# Redesigning a nanobody against a bacterial toxin

The target is a bacterial toxin, or possibly one domain of it: MKQFKWDSTKNAWLKKNRGISFEDILLDIQNGKLLDKVETSNPEKYPGQKIFIVDHDGYCVLVPHIEIDAMIFLKTLFPSRVATKIYKSMLTTASVKKGGKGDR

The starting nanobody, numbered sequentially along its chain: DVQLVESGGGLVHPGGSLRLSCAASGRTSSLLAMGWFRQAPGKDREFVAAIILIVDTTYYADSVQGRFTISRDNDKNSVYLQMNSLKPEDTAVYYCAASRNSVRPTLPSYYDYWGRGTQVTVSS

Predicted structure:
Amino acid sequence: MKQFKWDSTKNAWLKKNRGISFEDILLDIQNGKLLDKVETSNPEKYPGQKIFIVDHDGYCVLVPHIEIDAMIFLKTLFPSRVATKIYKSMLTTASVKKGGKGDR
Amino acid sequence: DVQLVESGGGLVHPGGSLRLSCAASGRTSSLLAMGWFRQAPGKDREFVAAIILIVDTTYYADSVQGRFTISRDNDKNSVYLQMNSLKPEDTAVYYCAASRNSVRPTLPSYYDYWGRGTQVTVSS
């Protein structure tokens, strides 16, 4: 199992402002909700960065990260309507806005 | 591209054990899940076991739970299936499969790459 790391201050900010923590993402990945791993579209600005596409309660969350040996450093996360459309057939059908953690 | 090669099949008496291996080569960094499926003559291919490669979460078909163990080598692109307490109904061709996602790992349609298979025969 690779070790997941992140900045605790960033994580607290994400939980407060976006309602999703890196712990939530790790649980999703552990439960078979990792839909894809893609390269960054801007490798000059973000060298070595990859993006997890994660099903979180029926919405896609993109998770930029760096892989170094046996470690994965999670940088941030954001929901994506575009990715949610692209990966629609792979998403959990049991999660809806009013059934989840709210609108965040 | 990814290539998968199974090994370790053979003939064994009921109650015996076998260990299957699957070696992955090529662009293996894109793989997020690997699994084992089996097909007996005249039957559809069925799920046996799967593992999510980043987090080592495992899945088993009910018929093999407690008898089979899927594992992988952290330093190698290899996945293993330890099969204990083998029964005649375990007789099948066993296929290794790999996927670039980790969703619905019990469904063969979610796997992108397949090995040629290895025969397991459990008979007196």
């Amino acid at each position: 199992m690779k070790q997941f790391k992140w900045d605790s201050t960033k994580n607290a900010w994400l939980k407060k402002n976006r309602g999703i923590s890196f712990e939530d993402i790790l649980l999703d990945i552990q439960n078979g909700k990792l839909l894809d791993k893609v390269e960054t579209s801007n490798p000059e600005k973000y060298p070595g960065q990859k993006i997890f596409i994660v099903d979180h309660d029926g919405y896609c969350v993109l998770v930029p990260h760096i892989e170094i040996d046996a470690m994965i450093f999670l940088k941030t996360l954001f929901p994506s309507r575009v990715a949610t459309k692209i990966y629609k057939s792979m998403l959990t059908t049991a999660s809806v806005k009013k059934g989840g953690k709210g609108d965040r | 591209d990814v290539q998968l090669v199974e090994s370790g099949g053979g003939l064994v008496h009921p109650g015996g054990s076998l260990r299957l291996s699957c070696a992955a080569s090529g662009r293996t960094s894109s793989l997020l899940a690997m699994g084992w499926f089996r097909q007996a003559p005249g039957k559809d291919r069925e799920f046996v076991a799967a593992i999510i490669l980043i987090v080592d979460t495992t899945y088993y078909a009910d018929s093999v739970q407690g008898r089979f163990t899927i594992s992988r080598d952290n330093d190698k692109n290899s996945v293993y299936l330890q099969m204990n307490s083998l029964k005649p109904e375990d007789t099948a061709v066993y296929y290794c499969a790999a996927s670039r996602n980790s969703v619905r790992p019990t469904l063969p349609s979610y796997y992108d790459y397949w090995g040629r298979g290895t025969q397991v025969t459990v008979s007196s």

All structures and binding effects here are computed rather than measured, and they may be mistaken.

## I54R

What happens when the binder's I54, in CDR2, becomes arginine? The predicted effect is strongly negative. The isoleucine rests against target F4 and F52, while its backbone hydrogen-bonds to that of target K2. With arginine, the nanobody can no longer be placed reliably. A long, charged side chain probably suits this aromatic patch poorly, and the starting design remains the incumbent, the best so far.

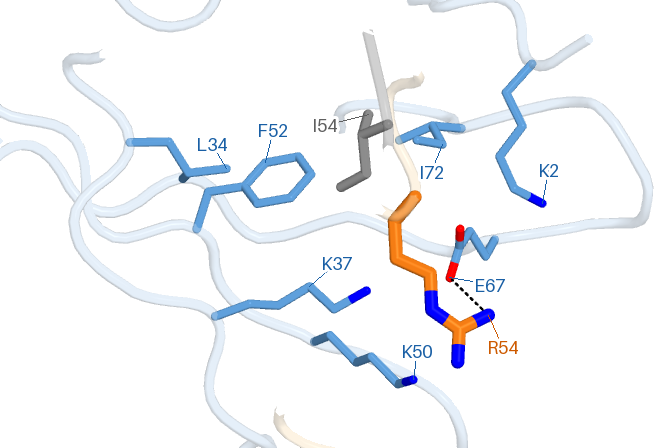
I54R near target K2, F52 and I72, with the old side chain in gray, the new one in orange and target residues in blue. These views use one predicted model apiece and draw its polar contacts as dashes; the text counts only contacts that most of the models share.

## I54W, D56F and Y59H

How do three aromatic replacements in CDR2 fare? They are computed to be highly unfavorable, and are dropped. Tryptophan is much bulkier than I54, and phenylalanine cannot reproduce the side-chain hydrogen bond from binder D56 to the backbone of target M1. Binder Y59 only grazes target Q30, N31 and G32. With no dependable model of the new complex, the cause stays open.

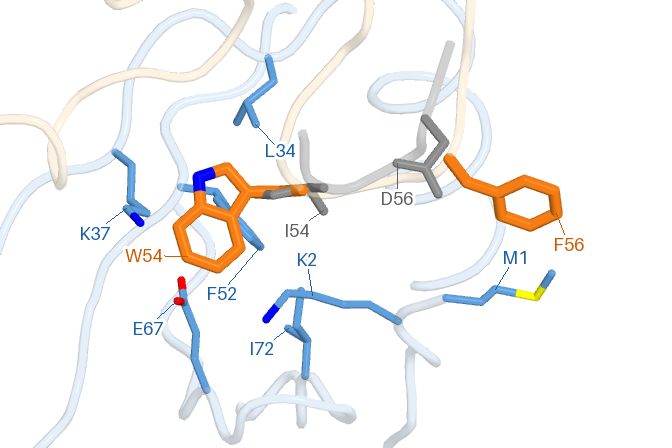
I54W and D56F beside target M1, K2 and F52.

## L32P, I52E and D56L

What about proline in CDR1, with glutamate and leucine in CDR2? This variant is expected to be a much weaker binder, and its position on the toxin is uncertain. Binder L32 normally lies against target L34 and D36, and proline would shorten that side chain and constrain the loop. I52E puts a charge where the binder brushes target I29, Q30 and G32, while D56L removes a hydrogen-bonding group. Any of these could matter, and none is kept.

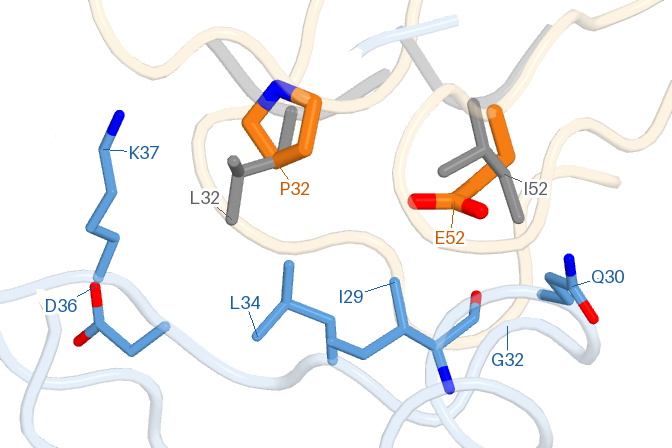
L32P and I52E laid onto the earlier design's pose, near target I29, Q30, L34 and D36.

## I54R, R100K and R104Q

Does I54R behave differently alongside two CDR3 changes? It again ranks far worse than the incumbent, with no trustworthy binding mode. Before the changes, binder R100 sits at the fringe of target L35 and D36, and binder R104 hydrogen-bonds to the backbone of target L91. Since I54R alone is enough for a large predicted loss, we learn little about its companions.

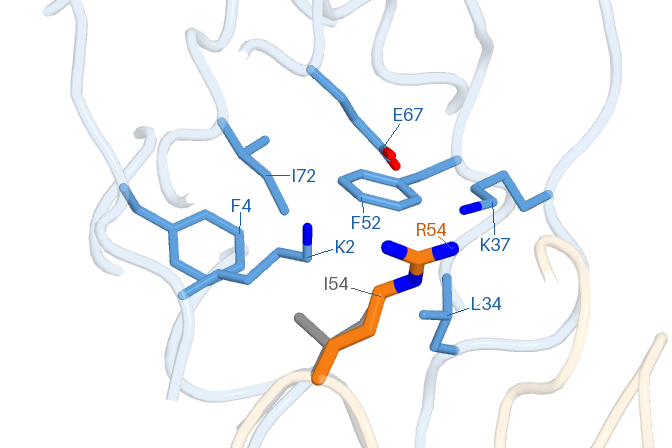
I54R laid onto the earlier design's pose, near target F4, F52 and I72.

## L32N, N101H and R104G

What if CDR1 gains an asparagine, and CDR3 a histidine and a glycine? The set is expected to hurt badly and is discarded. L32N makes a greasy contact with target L34 polar, N101H puts a ring where asparagine meets target L35 and M90, and R104G removes the side chain that reaches target L91. The new complex is too uncertain to show which matters most.

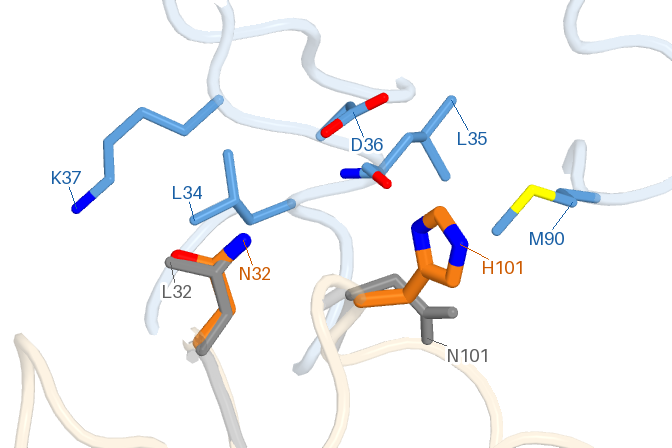
N101H and L32N near target L34, L35, D36 and M90.

## Y59N, S102W and V103H

How does the nanobody take a smaller residue at 59 and larger ones at 102 and 103? The predicted effect is sharply negative, leaving no clear placement and the same incumbent. Binder S102 pairs backbone to backbone with target L34 and also bonds to that backbone through its hydroxyl. Its neighbor V103 nestles against target L35 and M90. Large rings may crowd such a close approach, though a contribution from Y59N cannot be excluded.

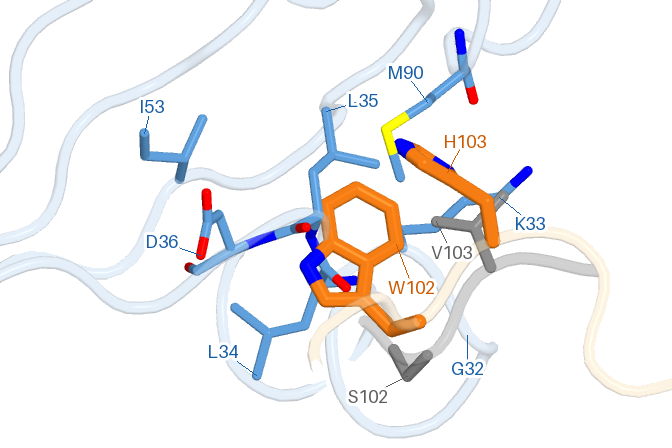
S102W and V103H laid onto the earlier design's pose, near target L34, L35 and M90.

## V55N, N101V and S102M

And if position 55 turns polar while 101 and 102 turn hydrophobic? The variant ranks far worse and is set aside. Binder V55 normally fits against target F4, I29 and Q30, a largely nonpolar surface with little to offer asparagine. S102M gives up the hydroxyl that bonds to target L34, and N101V reshapes the contact with target L35 and M90. These are only candidate causes, since no convincing complex emerges.

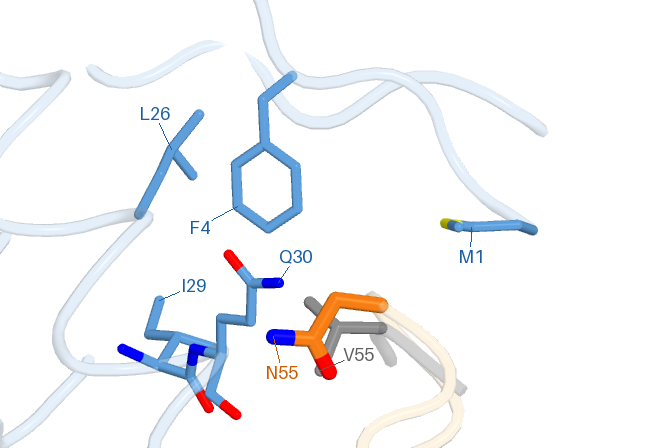
V55N among target F4, I29 and Q30.

## Y59P, S102N and R104K

What comes of a CDR2 proline with two fairly conservative CDR3 swaps? Together they are computed to be very unfavorable, and the docking becomes unreliable. Asparagine and lysine can donate hydrogen bonds, but their geometry may not reproduce the originals' bonds to target L34 and L91. Proline could also distort the strand around binder position 59. The incumbent stays.

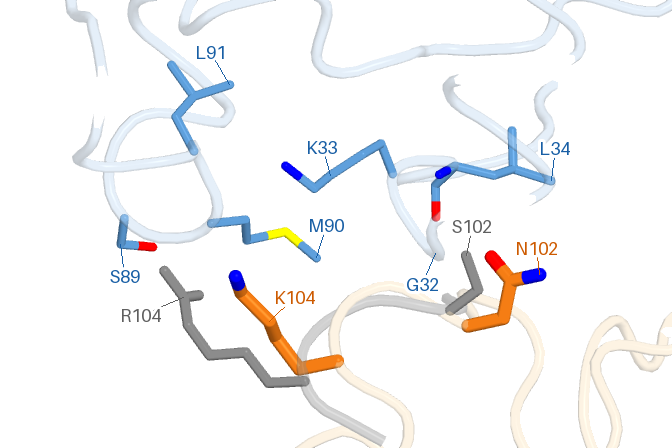
S102N and R104K near target L34, M90 and L91.

## Y59R

What does arginine at binder position 59 do by itself? It is expected to hurt, so tyrosine stays. The tyrosine skims target Q30, N31 and G32, whereas arginine skims target N31 and the toxin's own final residue, R104. Bringing like charges together might carry a cost, but contacts this faint do not settle the reason.

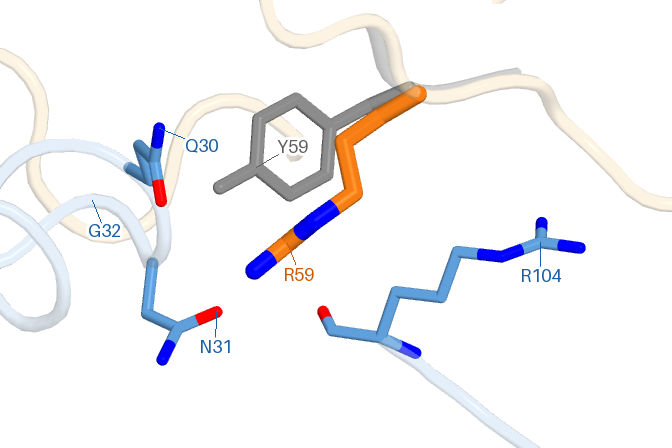
Y59R near target Q30, N31, G32 and R104.

## I52L

Does it matter which isomer occupies binder position 52? It does: the predicted effect of leucine is positive, and I52L becomes the incumbent. Both side chains make only glancing contact with target I29, Q30 and G32, so the contacts do not explain the gain. Leucine branches farther from the backbone, which might let CDR2 settle differently while staying hydrophobic.

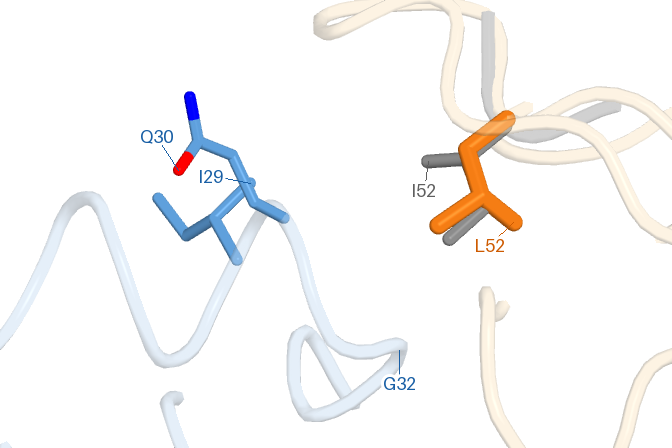
I52L beside target I29, Q30 and G32.

## D56L, R100Q and R104I

What happens when three charged binder residues go neutral? The result is expected to be a far weaker binder than the I52L design, and it finds no well-defined position. In the incumbent, D56 hydrogen-bonds to the backbone of target M1, and binder R104 now bonds to that of target M90. Leucine and isoleucine side chains can do neither, a plausible cost that cannot be separated from R100Q. All three are dropped.

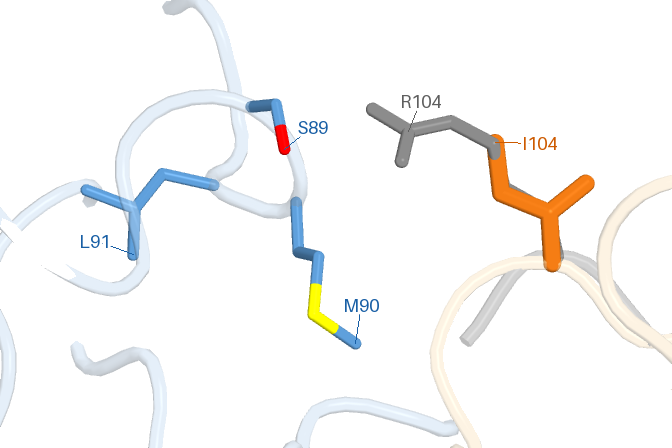
R104I laid onto the earlier design's pose, near target S89, M90 and L91.

## S30R, I54L and Y110W

How does one change in each CDR play out? The combination is computed to be favorable, and all three join I52L in the incumbent.

Binder S30 has no lasting contact, but arginine reaches far enough to form a salt bridge with target D36 and a hydrogen bond to the backbone of target K37. Binder L54 keeps the backbone bond to target K2 and stays against F52, trading contact with target F4 for K2 and I72. At binder position 110, tyrosine only grazes target S89, while the broader tryptophan leans on target M90. Each looks useful, but the credit belongs to the set.

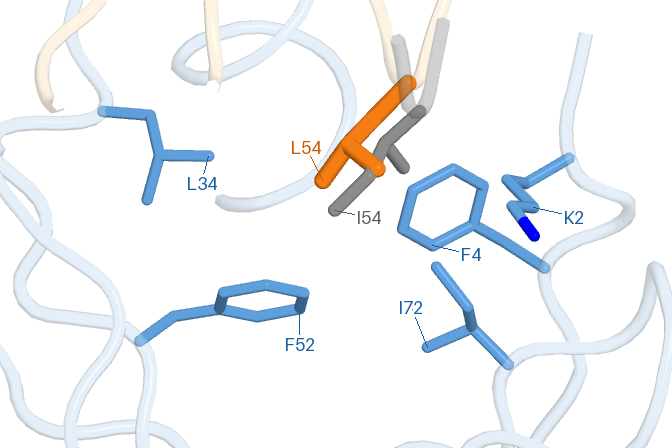
I54L among target K2, F4, F52 and I72.

## R104Y

Can tyrosine stand in for the binder's R104? The change is expected to hurt a great deal and is not kept. In this incumbent, arginine only lightly touches target S89, M90 and L91, while tyrosine gains a hydrogen bond to the backbone of target T92. The contacts therefore do not account for the loss. Arginine's flexible reach may matter, but a new hydrogen bond clearly does not guarantee a better prediction.

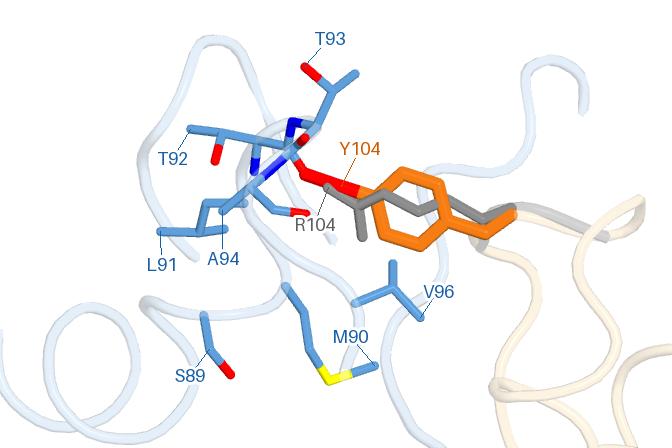
R104Y near target S89, M90, L91 and T92.

## L54R, V55Y and D56F

What if three consecutive CDR2 residues all grow? The variant ranks far below the incumbent, without a credible bound arrangement. L54R repeats the arginine already predicted to be costly beside target F52. V55Y adds bulk against target F4, I29 and Q30, and D56F removes the group that bonds to target M1. The arginine may suffice to explain this result.

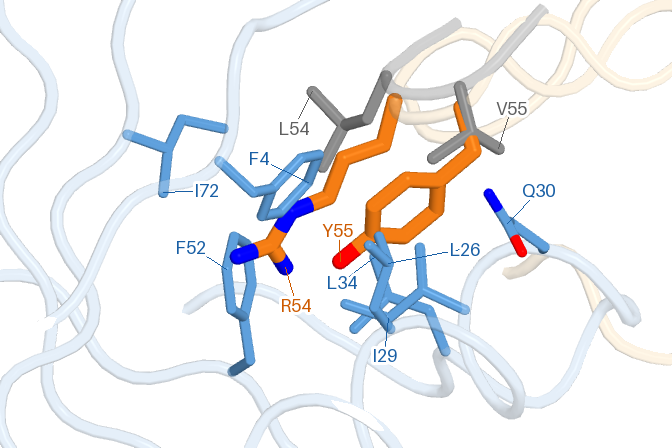
L54R and V55Y laid onto the earlier design's pose, near target F4, I29, F52 and I72.

## L54F, V55L and Y59I

How does a purely hydrophobic set of CDR2 replacements do? Its predicted effect is heavily negative, so the incumbent stands. Binder L54 and V55 cover the patch formed by target F4, I29, F52 and I72, and both replacements are larger. Shape may count here as much as greasiness. That remains a guess, because the complex is poorly determined and the peripheral Y59 changes too.

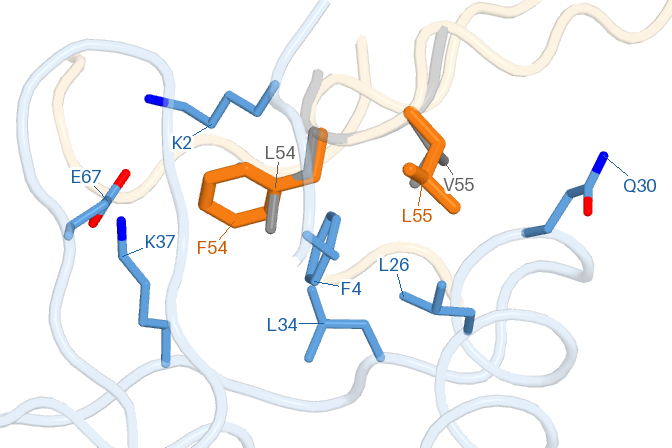
L54F and V55L near target K2, F4, L26 and Q30.

## R30S, L32N and N101H

What follows from restoring serine at binder position 30 while changing 32 and 101? The set is computed to be strongly unfavorable and is rejected. Serine loses arginine's salt bridge with target D36 and its bond to target K37. Binder N32 still meets target L34 but no longer D36, while H101 keeps the contacts with target L35 and M90. Elsewhere, binder R100 picks up a salt bridge to D36, and binder L54 loses target I72. The substitute bridge apparently does not offset the rest.

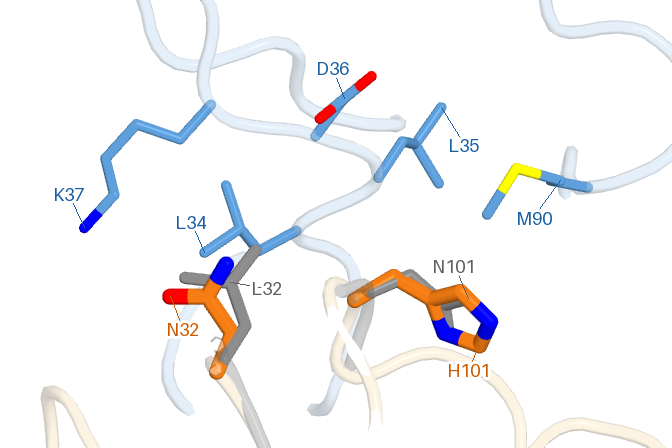
N101H and L32N beside target L34, L35, D36 and M90.

## V55W

What does tryptophan alone do at binder position 55? It is expected to make a much weaker binder, and valine stays. The ring keeps target F4 and Q30 but exchanges I29 for L26. Next door, binder L54 leaves target I72 and meets target L34. The extra bulk seems to disturb how both residues sit, consistent with a site that prefers a compact nonpolar side chain.

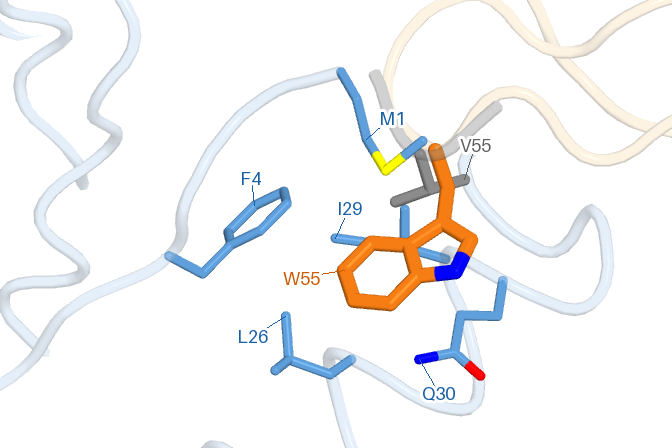
V55W among target F4, L26, I29 and Q30.

## T106E

What about glutamate at position 106 of CDR3? On its own it ranks far worse, and the incumbent is unchanged. Neither threonine nor glutamate holds a steady contact with the toxin, yet the modelled nanobody shifts position. Direct contacts offer no explanation, so any effect is presumably indirect.

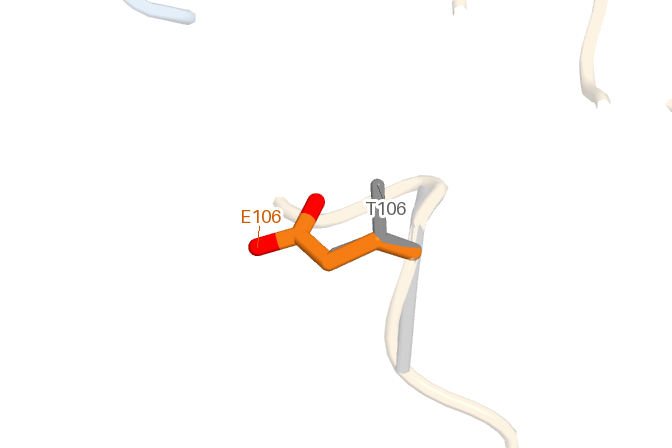
T106E with the old binder laid onto the new pose, and no target residue close enough to be drawn.

## A33R, S102T and T106E

How does the same glutamate fare together with A33R and S102T? The trio is expected to help, and all three changes are kept.

Binder T102 preserves serine's hydrogen bonds to target L34 and its contact with target G32, and adds a bond to the G32 backbone. Threonine retains the hydroxyl with little extra bulk, which may suit this close fit. In CDR1, binder L32 gains contact with target K37. Neither R33 nor E106 steadily touches the toxin, so the contacts leave their roles unclear. No single change can claim the gain, and the predicted effect of T106E may depend on its company.

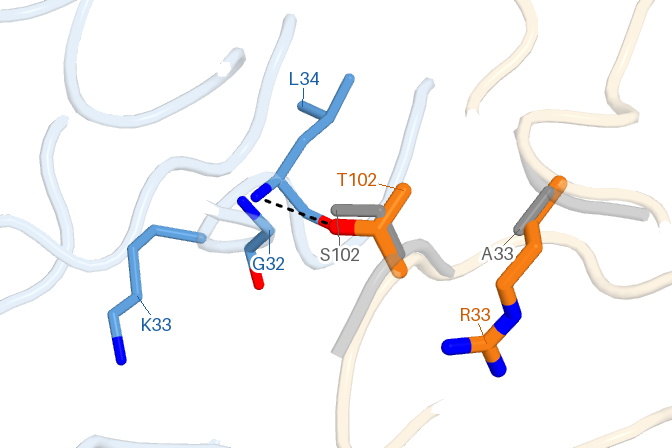
S102T and A33R, with target G32, K33 and L34.

## What this target wants from a binder

The best design carries S30R, A33R, I52L, I54L, S102T, T106E and Y110W. It ranks far better than the start, and its interface is modelled with confidence.

Final sequence: DVQLVESGGGLVHPGGSLRLSCAASGRTSRLLRMGWFRQAPGKDREFVAAILLLVDTTYYADSVQGRFTISRDNDKNSVYLQMNSLKPEDTAVYYCAASRNTVRPELPSWYDYWGRGTQVTVSS

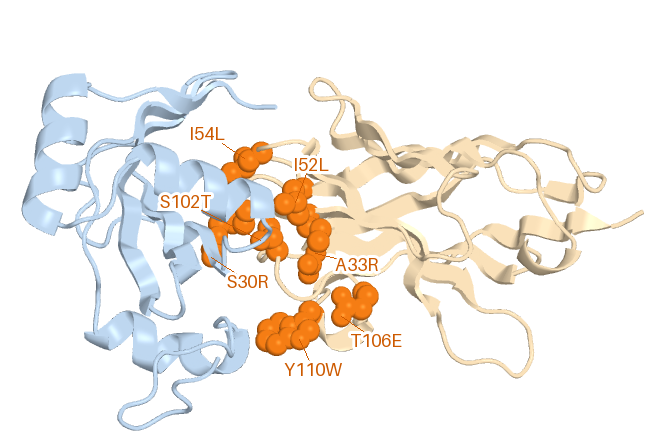
The final complex, with the target in pale blue, the binder in pale orange and side chains that differ from the start as orange spheres.

In CDR2, the predictions favor modest aliphatic side chains: L54 against target K2, F52 and I72, V55 against target M1, F4, I29 and Q30, and leucine at the peripheral position 52. The binder's polar D56 and T57 flank this patch, bonding to the backbone of target M1 and Q30.

Along target residues 32 to 37, the favored design combines hydrogen bonds with a well-placed charge. Binder T102 supplies a small hydroxyl-bearing side chain for target G32 and L34, binder S29 and R30 bond to target K37, and R30 pairs with target D36. The binder's hydrophobic L32 covers target L34, D36 and K37. Around target M90 sit binder N101, the nonpolar V103 and the broad ring of W110, with binder R104 bonding to the backbone of target S89.

The predictions argue most directly against arginine at binder positions 54 and 59, tryptophan at 55, tyrosine at 104, and T106E without its partners. They also disfavor every tested variant that replaces L32 or D56 or puts something larger than threonine at 102, though those changes are only ever seen in combination.